# Shaping a nanobody against a NifX-family protein

The binder covers a patch of beta strands and neighbouring loops on a predicted Fe-Mo cluster-binding protein of the NifX family, from Bacillota. The surface mixes hydrophobic, polar and charged side chains. The nanobody meets it with its three binding loops, CDR1 to CDR3, and part of its framework.

Target sequence: MRVGFASTDGIVINEHFGHAKYWEIYDIGTELSLVETRMVRAGCNCHDPSLFEEMLNVLSDCKALFVSKIGKEAAQFVAQKGIRIFEAAGDIEEIGRVIIEQEILDEVT

Starting nanobody: QVQLVESGGGLVQAEGSLRLSCLVSGDTSNAVQMGWYRQAPGKQREFVARILSSGITQYADSVRGRFTISKDNSKKTLYLQMGSLQPEDTAVYYCRLLDDNDYWGQGTQVTVSS

All structures here are computed, and the effect of each edit is inferred from how a prediction rates the interface, with nothing measured. Numbering runs sequentially along each chain and follows no antibody scheme. Edits are always to the binder, and each candidate is built from and compared with the template, the best design so far.

## CDR3 and CDR2 on the strands and loops

In CDR3, Leu98 rests against the target's Tyr22, Thr37 and Met39, Asp99 makes a backbone hydrogen bond to Tyr22, and Asn101 grazes Met39. What does Leu98Gly + Asp99Asn + Asn101Gly do?

Result: Predicted affinity decreases sharply, and no reliable pose emerges. Losing the leucine's packing and loosening the loop with two glycines are plausible causes, though the edits cannot be separated.

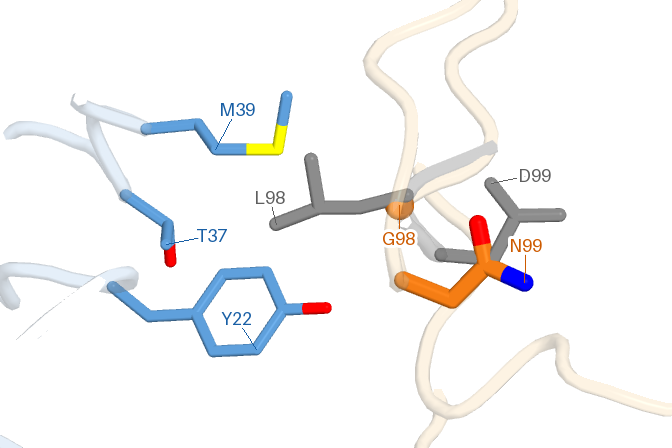
Leu98Gly and Asp99Asn on the template's pose near target Tyr22, Thr37 and Met39, with old side chains gray, new ones orange and target residues blue. Here and below, any dashes link polar atoms that lie close in one sampled model; some don't hold up in repeat predictions, and the text doesn't count them.

Leu52 and Ile56 of CDR2 both lean on the target's Ile11, while Leu98 covers its three target partners. How does Leu52Ile + Ile56Thr + Leu98Tyr fare?

Result: There is a large decrease in predicted affinity, with no dependable placement of the binder. Tyrosine may fit poorly in the leucine's space, but the CDR2 edits could also contribute.

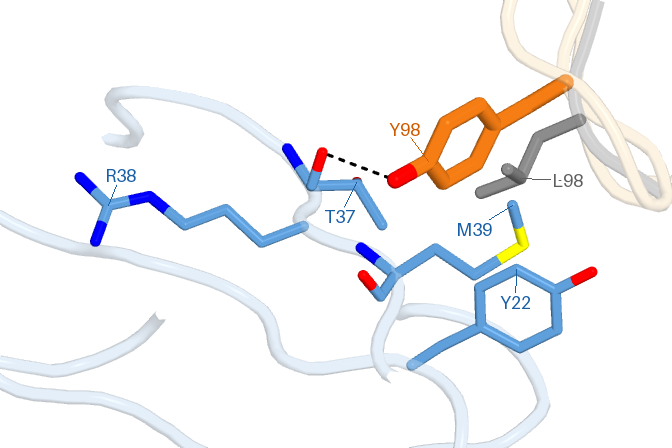
Leu98Tyr beside target Tyr22, Thr37, Arg38 and Met39.

## CDR1 and CDR2 along the patch

Val32 in CDR1 touches the ring of the target's Tyr22. Does the extra carbon of Val32Ile matter?

Result: Predicted affinity is essentially unchanged, so the template stays. Isoleucine meets the same ring, and either branched side chain seems adequate.

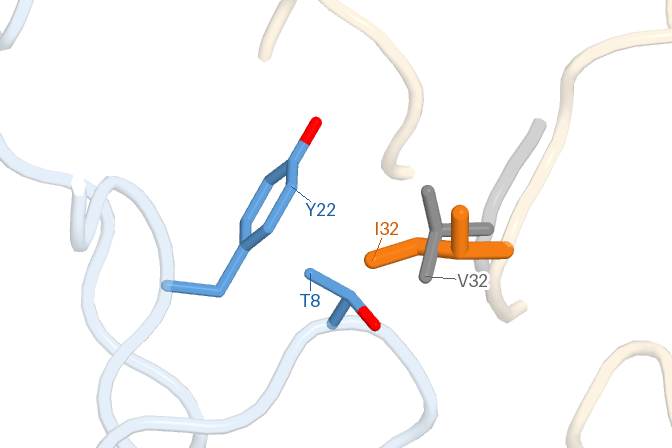
Val32Ile beside target Thr8 and Tyr22.

Arg50 in CDR2 forms a salt bridge with the target's Glu24, hydrogen bonds to Thr37 and the Gly10 backbone, and lies against Leu34. Ser53 has no lasting target contact, and Val32 touches target Tyr22. What follows from Val32Ile + Arg50Gln + Ser53Arg?

Result: Predicted affinity increases, and this candidate becomes the template. Ile32 still meets Tyr22, Gln50 keeps only the bond to Thr37, and Arg53 finds no steady partner. Since Val32Ile alone makes no difference, the gain probably involves one or both CDR2 edits. The contacts do not explain it, although a smaller, neutral residue at 50 may be easier to bury.

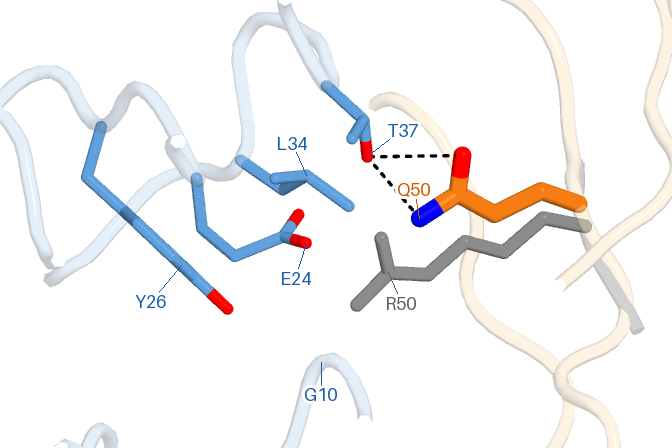
Arg50Gln among target Gly10, Glu24, Tyr26, Leu34 and Thr37.

Ile56 in CDR2 makes a hydrophobic contact with the target's Ile11. What happens when Ile56Lys puts a charge there?

Result: The edit increases predicted affinity and is carried into the template. Lys56 trades the Ile11 contact for a salt bridge with Glu93, on a target helix. Its long, flexible side chain probably helps by bringing a positive charge within reach of that acid.

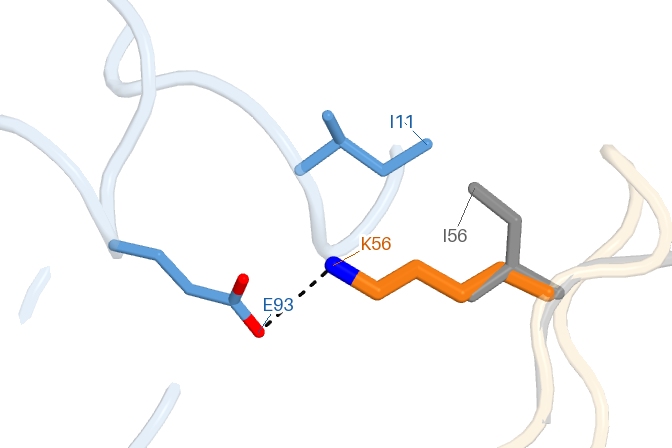
Ile56Lys with target Ile11 and Glu93.

## CDR3 from base to tip

Arg96, at the base of CDR3, hydrogen bonds to the backbone of the target's Thr37. How does the shorter, still polar side chain of Arg96Asn compare?

Result: Predicted affinity decreases steeply, and the pose becomes uncertain. Asparagine can donate hydrogen bonds, but it probably cannot reach this backbone.

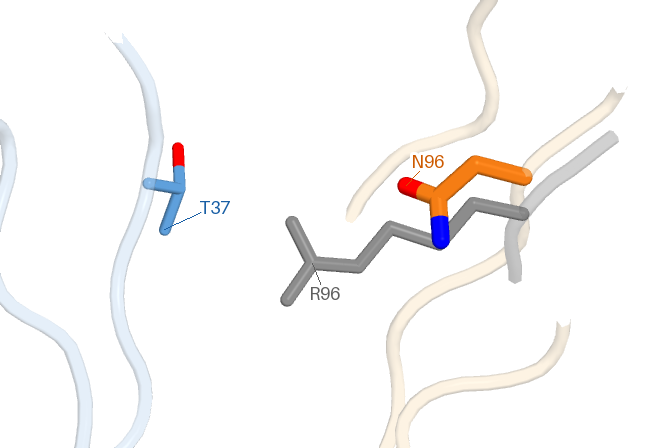
Arg96Asn near target Thr37.

Asp100 holds the target's Lys21 through both a backbone hydrogen bond and a salt bridge. What is the effect of Asp100Tyr?

Result: Predicted affinity decreases. Tyr100 keeps the backbone bond but loses the salt bridge, and elsewhere the binder's Gln58 gains a hydrogen bond to target Tyr26. The missing charge pair likely costs more than that new bond returns.

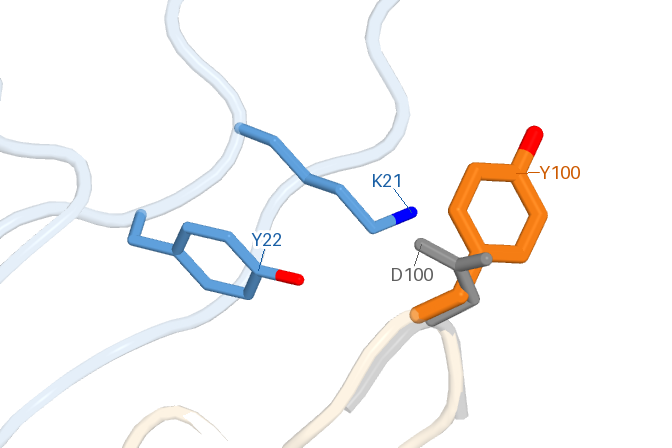
Asp100Tyr beside target Lys21 and Tyr22.

Leu98 covers the target's Tyr22, Thr37 and Met39, Asp99 bonds to Tyr22 through the backbone, and Asp100 pairs with Lys21. Where does Leu98Asn + Asp99Tyr + Asp100Tyr lead?

Result: The decrease in predicted affinity is large, and no trustworthy pose remains. Asp100Tyr is already unfavorable alone, and a polar residue in the leucine's hydrophobic seat may add to the cost.

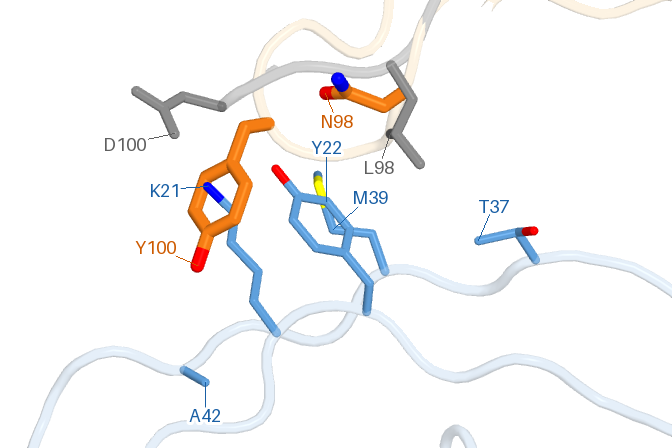
Leu98Asn and Asp100Tyr on the template's pose near target Lys21, Tyr22, Thr37 and Met39.

Asp102, at the far end of CDR3, only brushes the target's Met39. What does Asp102Pro change?

Result: Predicted affinity decreases greatly, leaving the binder without a settled position. So slight a contact does not account for this. The aspartate may support the loop's shape, which proline's rigid backbone could also distort.

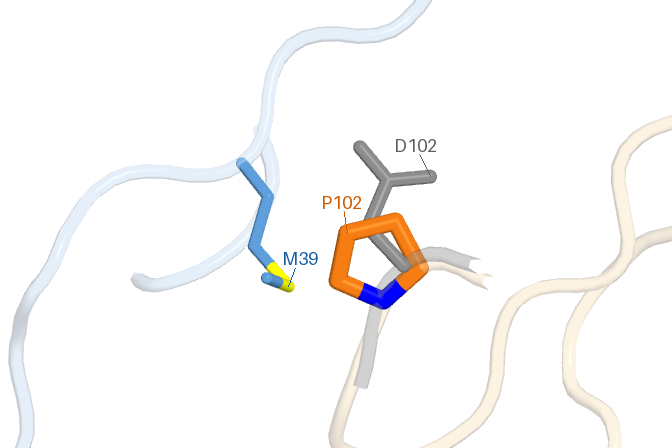
Asp102Pro on the template's pose near target Met39.

Arg96 bonds to the target's Thr37 backbone, Leu98 sits on Tyr22, Thr37 and Met39, and Asp100 pairs with Lys21. How does Arg96Lys + Leu98Phe + Asp100Arg perform?

Result: This candidate shows a steep decrease in predicted affinity and yields no reliable pose. Arg100 would put a positive charge beside the target's Lys21, lysine offers fewer hydrogen-bonding options than arginine, and phenylalanine adds bulk. Any of these could contribute.

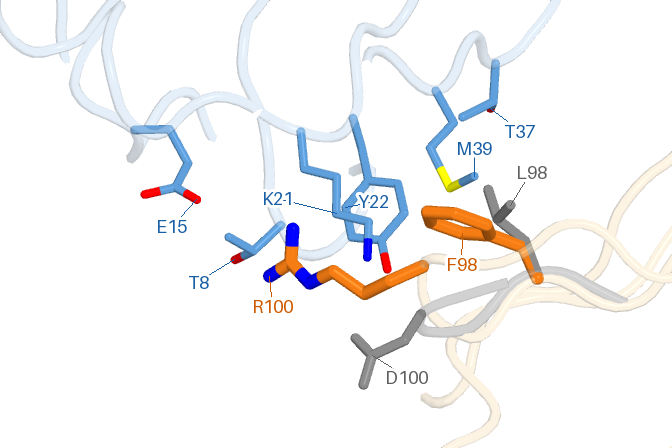
Leu98Phe and Asp100Arg on the template's pose near target Lys21, Tyr22, Thr37 and Met39.

Arg96Gly removes the side chain that reaches the backbone of the target's Thr37. How does the interface respond?

Result: Predicted affinity decreases sharply, and the binder cannot be placed with confidence. Together with the asparagine candidate, this suggests that arginine's reach and hydrogen-bonding tip help anchor the interface.

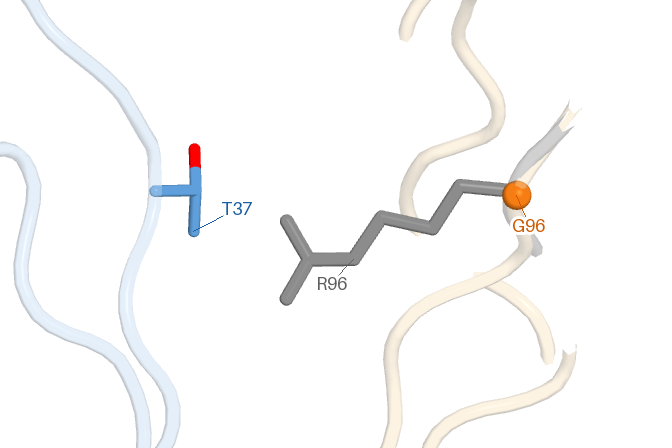
Arg96Gly on the template's pose near target Thr37.

Leu98Phe, now alone, offers an aromatic ring where leucine meets the target's Tyr22, Thr37 and Met39. Which way does the prediction move?

Result: Predicted affinity decreases by a large margin. Phe98 touches all three of the same residues, so the contacts leave the loss unexplained. The site may need leucine's particular size and shape, with hydrophobicity alone being insufficient.

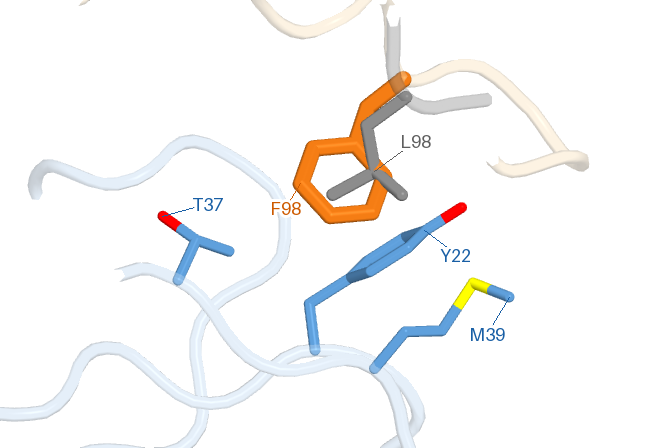
Leu98Phe against target Tyr22, Thr37 and Met39.

## The loops around the target's Thr37

In the template's CDR2, Leu52 lies on the target's Gly10 and Ile11, Ser54 skims Ile11, and Gln58 rests on Leu34. What comes of Leu52Ile + Ser54Trp + Gln58Met?

Result: A large decrease in predicted affinity follows. Ile52 keeps Ile11 but loses Gly10, Trp54 only grazes the target's Asp9 and Ile11, and Met58 stays on Leu34. The binder's Gln50 also loses its hydrogen bond to target Thr37. The edits may together shift CDR2 while adding little useful packing.

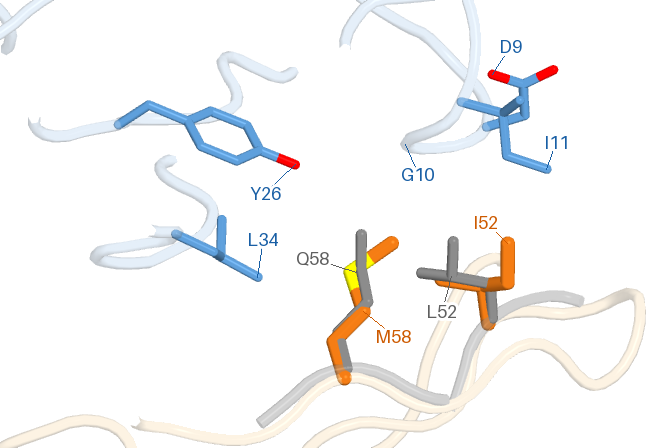
Leu52Ile and Gln58Met near target Gly10, Ile11, Tyr26 and Leu34.

Gln33 in CDR1 both touches and hydrogen bonds to the target's Thr37. Leu98 spans target Tyr22, Thr37 and Met39, and Asp99 has its backbone bond to Tyr22. What does Gln33Leu + Leu98Ile + Asp99Asn bring?

Result: Predicted affinity decreases greatly. Leu33 touches Thr37 but cannot form the hydrogen bond, Ile98 reaches only Tyr22, and Asn99 preserves the backbone bond. Weaker contact with Thr37 and Met39 is the likely cause, though no single edit is isolated.

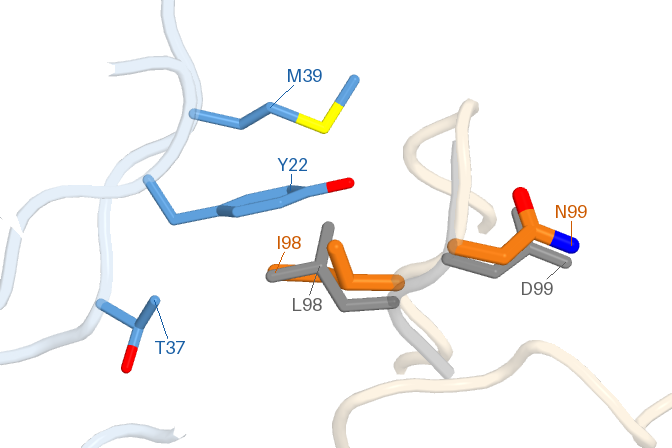
Leu98Ile and Asp99Asn near target Tyr22, Thr37 and Met39.

Gln50 and Arg96 both hydrogen bond to the target's Thr37, while Asp102 makes glancing contact with Met39. How does Gln50Tyr + Arg96Gln + Asp102Val compare?

Result: Predicted affinity decreases steeply, with no convincing pose. Two bonds to Thr37 are put at risk together. The outcome fits the other replacements of Arg96, but the edits at 50 and 102 may share the cost.

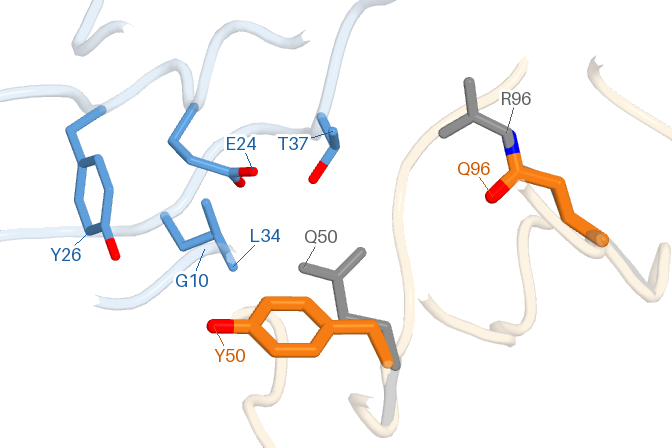
Gln50Tyr and Arg96Gln on the template's pose near target Glu24, Tyr26, Leu34 and Thr37.

Ile32 lies against the target's Tyr22. What happens when Ile32Val restores the starting residue in the present template?

Result: Predicted affinity holds about steady, and the template keeps isoleucine. Val32 makes the same contact, again suggesting that the extra carbon matters little.

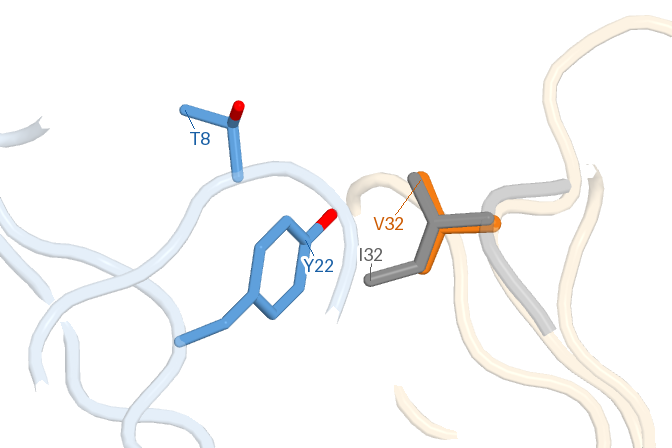
Ile32Val beside target Thr8 and Tyr22.

## The interface as a whole

The best design carries Val32Ile + Arg50Gln + Ser53Arg + Ile56Lys. Its predicted affinity shows a large increase over the start, and its modelled interface is moderately confident.

Final nanobody: QVQLVESGGGLVQAEGSLRLSCLVSGDTSNAIQMGWYRQAPGKQREFVAQILRSGKTQYADSVRGRFTISKDNSKKTLYLQMGSLQPEDTAVYYCRLLDDNDYWGQGTQVTVSS

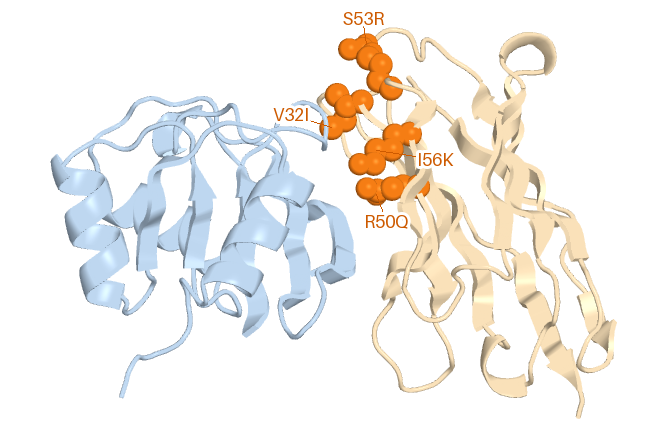
The final complex, with the target pale blue, the binder pale orange and side chains that differ from the start shown as orange spheres.

The predictions favor a binder that surrounds the target's Thr37 with hydrogen bonds, from Gln33, Gln50 and especially Arg96. They favor leucine at binder position 98, spanning target Tyr22, Thr37 and Met39, with a backbone bond from position 99 to Tyr22 beside it. Charge pairs flank this centre: an acid at binder position 100 for target Lys21, and a lysine at 56 for target Glu93.

Valine and isoleucine serve about equally at binder position 32, and the best design keeps Leu52 on target Gly10 and Ile11. Its framework residues Tyr37 and Phe47 cover the target strand from Leu34 to Glu36, and its Asp61 bonds to target Ser33, though none of the three is tested by an edit.

The predictions argue against shortening Arg96, placing an aromatic ring at 98, removing the acid at 100 or putting proline at 102. Every candidate with an edit in CDR3 has lower predicted affinity, so they favor keeping that loop intact and seeking gains in CDR2.